# Nanobody replacements against a bacterial DUF1064 domain-containing protein

The target was a bacterial DUF1064 domain-containing protein.

Target sequence: MSKYFNVKTELHGVTFASQKEAGRYQELLWMQRAGFVRNIELQPRYDLVVNGKKCGFYKADFRYEDAKTGNAVVEDVKNENTRTAVFALKKKLVKALYDIDIVEVY

Starting nanobody, numbered sequentially along the chain: QVQLVESGGGSAQPGGSLRLSCAVSGSDFSIIVMGWFRQAPGKQRELVARIESDDGSINYADSVKGRFTISRDNGWNTVYLQSNSLKPEDSAVYYCNVMAVILSRLRVKEYWGQGTQVTVSS

All structures and effects on binding described here were computed by a predictive model, not measured.

## E to Y at position 110

Replacing E with Y at position 110, in the nanobody's CDR3, left predicted binding about the same. Neither the glutamate nor the tyrosine made a consistent contact with the target, so the aromatic ring apparently found nothing useful to rest against. The starting design remained the current lead.

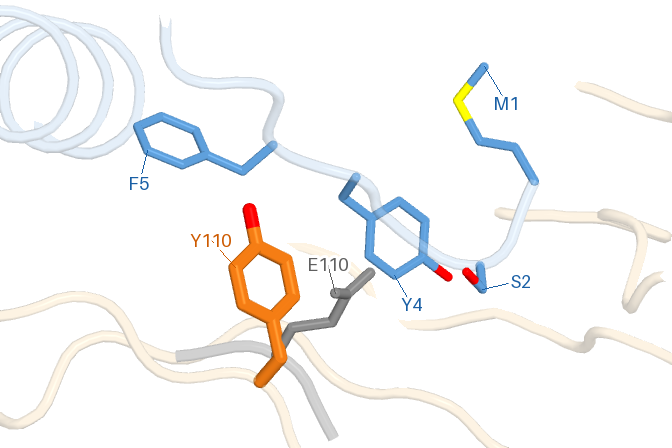
E to Y at position 110, with the old side chain in gray, the new one in orange and target residues M1, S2, Y4 and F5 in blue. The close-ups each come from a single predicted structure, whose polar contacts are dashed; only those that persist from model to model count as bonds in the text.

## V to I at position 101

The replacement of V with I at position 101, also in CDR3, was predicted to boost binding. Both residues lay against the target's M31 and F36, a hydrophobic patch where a helix gives way to a loop. Isoleucine keeps valine's branched shape and adds a carbon, which probably filled this patch more fully. The gain came despite the loss of a salt bridge between the nanobody's E52 and the target's R33. This mutant became the current lead.

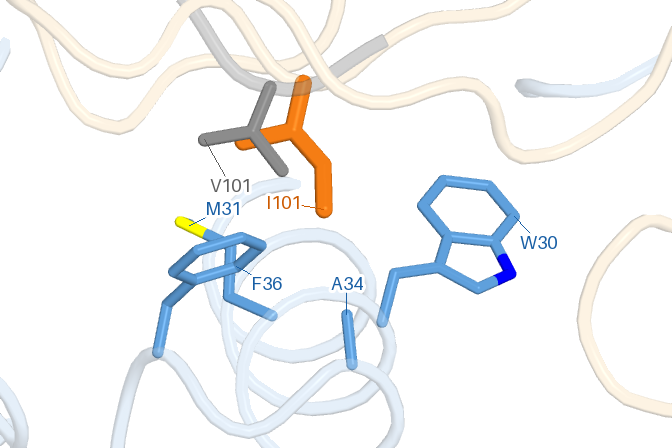
V to I at position 101, shown with target residues W30, M31, A34 and F36.

## S to I at position 30

For S to I at position 30, in CDR1, the predicted effect was strongly negative. The serine had sat against the target's F36, whereas the mutant could not be placed on the target with confidence. A hydrophobic residue might seem a natural partner for phenylalanine, but this spot may depend on serine's particular size or its hydroxyl. The current lead kept S30.

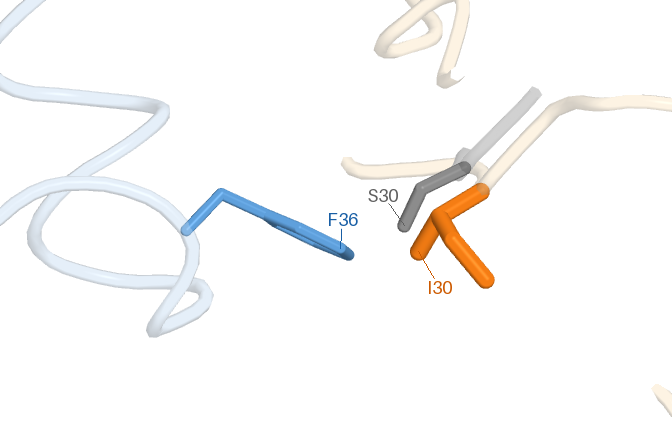
S to I at position 30, shown with target residue F36.

## V to I at position 108

With V changed to I at position 108, in CDR3, predicted binding was much weaker. The valine touched the target's E27 and W30 and made a backbone hydrogen bond to E27. Isoleucine preserved all of this and also reached M31. Elsewhere, the nanobody's E52 regained its salt bridge to the target's R33, and its L106 met the target's D66. These contacts did not explain the drop, a reminder that extra contacts need not mean a better fit. The valine stayed.

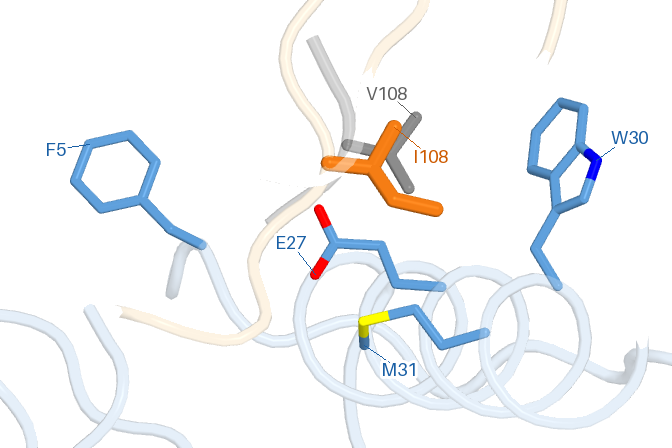
V to I at position 108, shown with target residues F5, E27, W30 and M31.

## V to W at position 33

The mutant with V to W at position 33, in CDR1, came out roughly level with the current lead in the prediction. Valine had touched the target's Y4, while the much larger tryptophan leaned on W30 instead. The backbone hydrogen bond from the nanobody's V108 to the target's E27 also disappeared. One aromatic partner seemed to have been traded for another without net benefit, and the replacement was not kept.

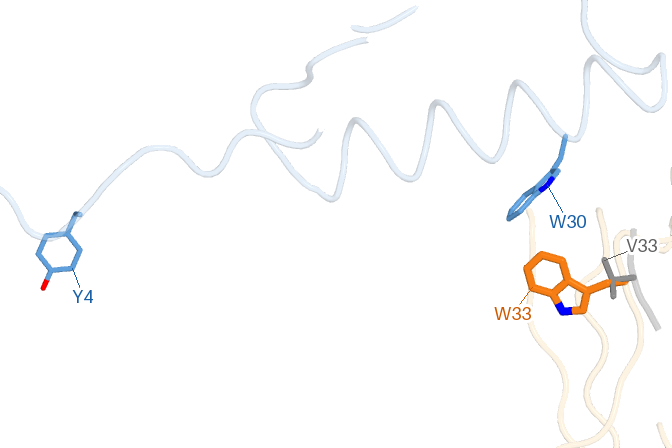
V to W at position 33, shown with target residues Y4 and W30.

## V to D at position 108

Changing V to D at position 108 was predicted to diminish binding sharply. Where valine had nestled against the target's E27 and W30, aspartate left the complex without a reliable modelled arrangement. A negative charge beside E27 and an aromatic ring would plausibly be unfavorable. Since isoleucine had also fared badly, however, the position probably demanded valine's shape as well as its nonpolar character. The current lead was unchanged.

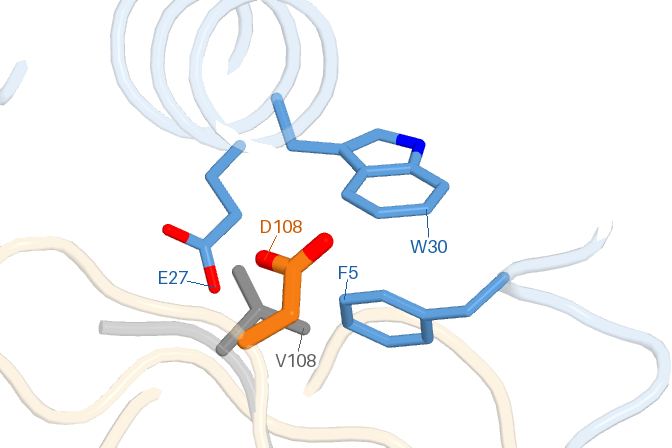
V to D at position 108, with the mutant laid onto the earlier design's pose and target residues F5, E27 and W30 drawn.

## I to S at position 101

The I to S replacement at position 101 came out far behind in the prediction. Isoleucine had spanned the target's M31 and F36, but the small, polar serine touched only F36. Together with the earlier gain over valine, this suggested that the site rewarded enough hydrophobic bulk to cover both residues well. I101 was retained.

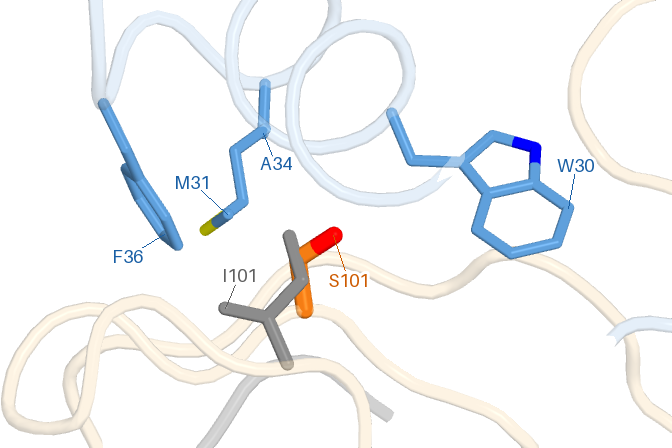
I to S at position 101, shown with target residues W30, M31, A34 and F36.

## S to G at position 30

Predicted binding was far weaker after S to G at position 30. Glycine removed the side chain that had rested on the target's F36, and no dependable placement of the nanobody emerged. With both a larger and a smaller residue faring so poorly, serine may have offered a close fit or helped hold CDR1 in shape, although the contacts could not distinguish these ideas. The serine remained in the current lead.

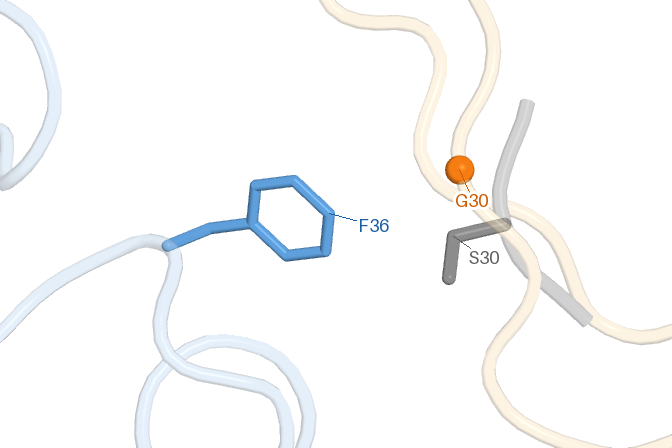
S to G at position 30, shown with target residue F36.

## M to I at position 99

M to I at position 99, in CDR3, had a negative predicted effect. Methionine had stretched among the target's Y4, F5 and W30, whereas isoleucine only grazed W30. The nanobody's L106 picked up a contact with the target's V37, and its V108 lost the backbone hydrogen bond to E27. The shorter, branched side chain probably lacked the reach to settle against W30, despite being hydrophobic. The current lead kept its methionine.

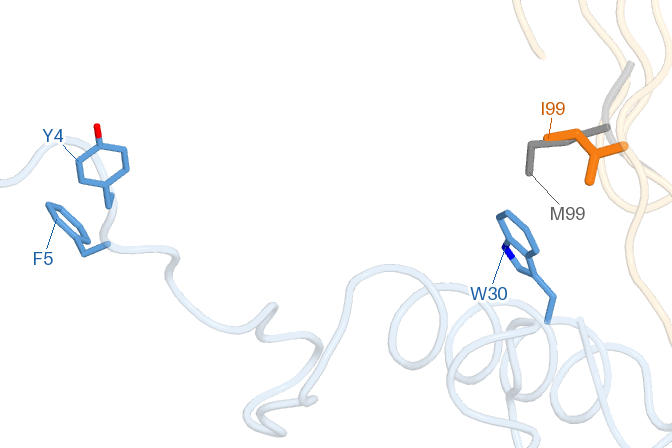
M to I at position 99, shown with target residues Y4, F5 and W30.

## D to Q at position 54

Exchanging D for Q at position 54, in CDR2, made predicted binding stronger. Aspartate had lain against the target's R33 and formed a salt bridge with it. Glutamine gave up that charge pairing but touched both W30 and R33, hydrogen bonded to the backbone of W30, and made a backbone hydrogen bond to R33. Its longer, neutral side chain can donate a hydrogen bond, which likely suited this part of the helix better. The nanobody's V108 lost its hydrogen bond to the target's E27, yet the mutant became the current lead, carrying I101 and Q54.

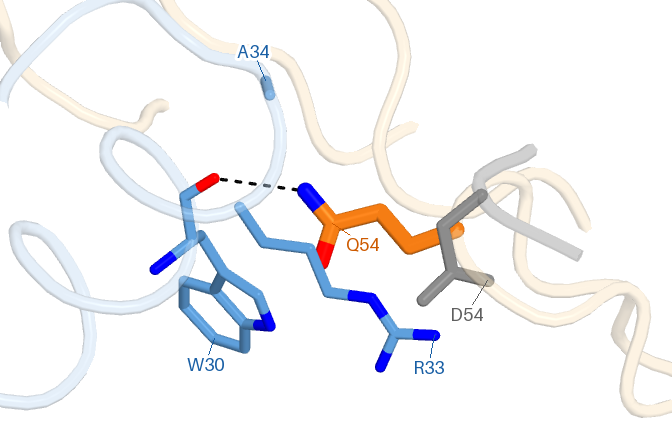
D to Q at position 54, shown with target residues W30, R33 and A34.

## L to V at position 103

The mutant with L to V at position 103, in CDR3, came out ahead in the prediction. Valine contacted the target's F36 just as leucine had. Nearby, the nanobody's L106 gained a contact with the target's V37, while its R107 lost a salt bridge to the target's E27. The more compact side chain may have let the loop settle differently, though the contacts alone did not establish the cause. V103 joined I101 and Q54 in the current lead.

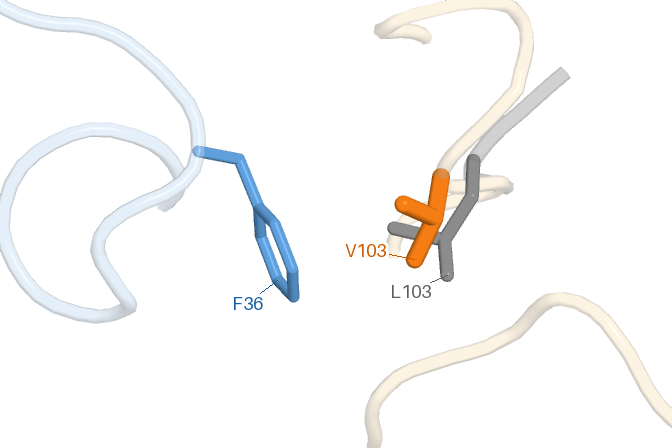
L to V at position 103, shown with target residue F36.

## M to K at position 99

The predicted effect of M to K at position 99 was essentially neutral. In the current lead, methionine touched the target's Y4 and W30, and lysine kept only the W30 contact. Both side chains are long and unbranched, so lysine's hydrocarbon stem could plausibly stand in for methionine. Set beside the isoleucine mutant, this suggested that reaching W30 mattered more than being uncharged. M99 stayed.

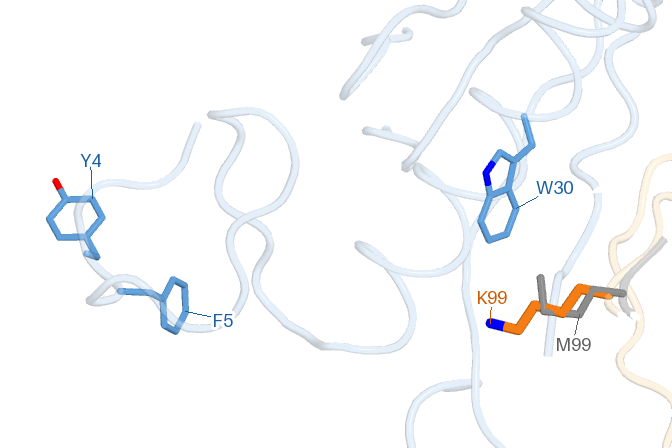
M to K at position 99, shown with target residues Y4, F5 and W30.

## V to Y at position 108

V to Y at position 108 was predicted to diminish binding greatly. In the current lead, valine sat among the target's F5, E27 and W30, but with tyrosine the modelled complex became too uncertain to interpret. The ring was probably too large for the space. Isoleucine, aspartate and tyrosine had all fallen far behind, consistent with a site selective for a small nonpolar residue, and V108 was kept.

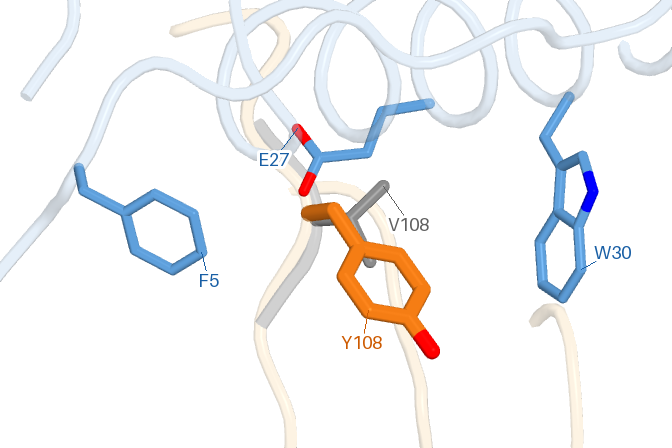
V to Y at position 108, shown with target residues F5, E27 and W30.

## I to L at position 32

Predicted binding hardly moved with I to L at position 32, in CDR1. Each side chain rested against the target's W30. The two are equally large and similarly hydrophobic, and this contact seemed indifferent to where the chain branched. The current lead retained I32.

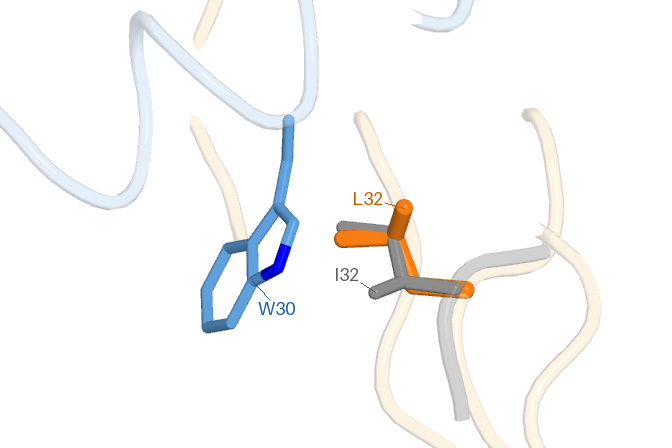
I to L at position 32, shown with target residue W30.

## D to F at position 55

Replacing D with F at position 55, in CDR2, made no appreciable difference to predicted binding. Aspartate had only brushed the target's R33, while phenylalanine lay more fully against it. Aromatic rings can pair favorably with arginine, but here the closer contact brought no evident advantage, and the replacement was not carried forward.

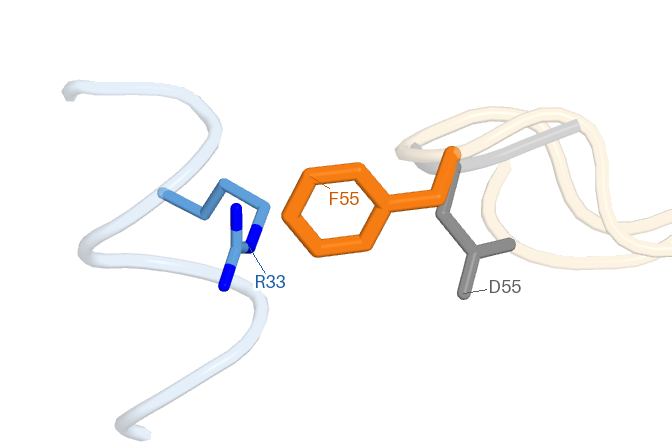
D to F at position 55, shown with target residue R33.

## R to S at position 50

The mutant with R to S at position 50, in CDR2, finished about even with the current lead in the prediction. Arginine had reached the target's Y4, and the short serine made no lasting contact with the target. That contact with Y4 therefore appeared dispensable. The current lead kept R50.

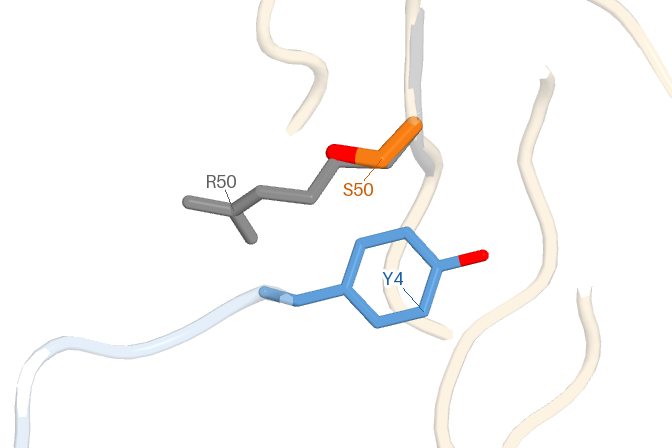
R to S at position 50, shown with target residue Y4.

## The final design

The best design combined V to I at position 101, D to Q at position 54 and L to V at position 103. It came out far ahead of the starting nanobody in the prediction, and its interface was modelled with confidence.

Final sequence: QVQLVESGGGSAQPGGSLRLSCAVSGSDFSIIVMGWFRQAPGKQRELVARIESQDGSINYADSVKGRFTISRDNGWNTVYLQSNSLKPEDSAVYYCNVMAIIVSRLRVKEYWGQGTQVTVSS

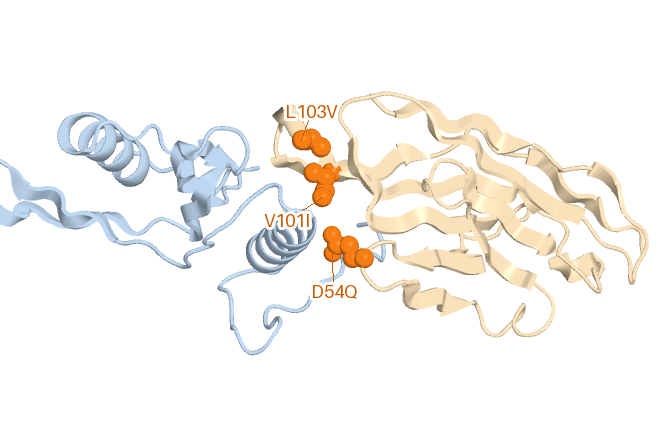
The whole final complex, with the target in pale blue, the nanobody in pale orange and the side chains that differ from the start as orange spheres.

## What the predictions favored against this target

The modelled interface centered on the target's helix from E27 to R33 and on F36 just beyond it. In the nanobody's CDR3, the predictions favored isoleucine at 101 to cover the target's M31 and F36, compact valine at 103 beside F36, and a long, unbranched side chain at 99 to reach W30. In CDR2, they favored glutamine at 54, hydrogen bonding to the target's helix, over an aspartate paired with R33. Each accepted replacement gave up a salt bridge, so those charge pairs did not appear essential.

The least tolerant nanobody residues were V108, against the target's F5, E27 and W30, and S30, against F36. Nanobody positions 32, 33, 50, 55 and 110 tolerated the replacements tried without a predicted gain. The predictions argued against extra bulk or a negative charge at 108, isoleucine or glycine at 30, a small polar residue at 101, and a shorter, branched one at 99.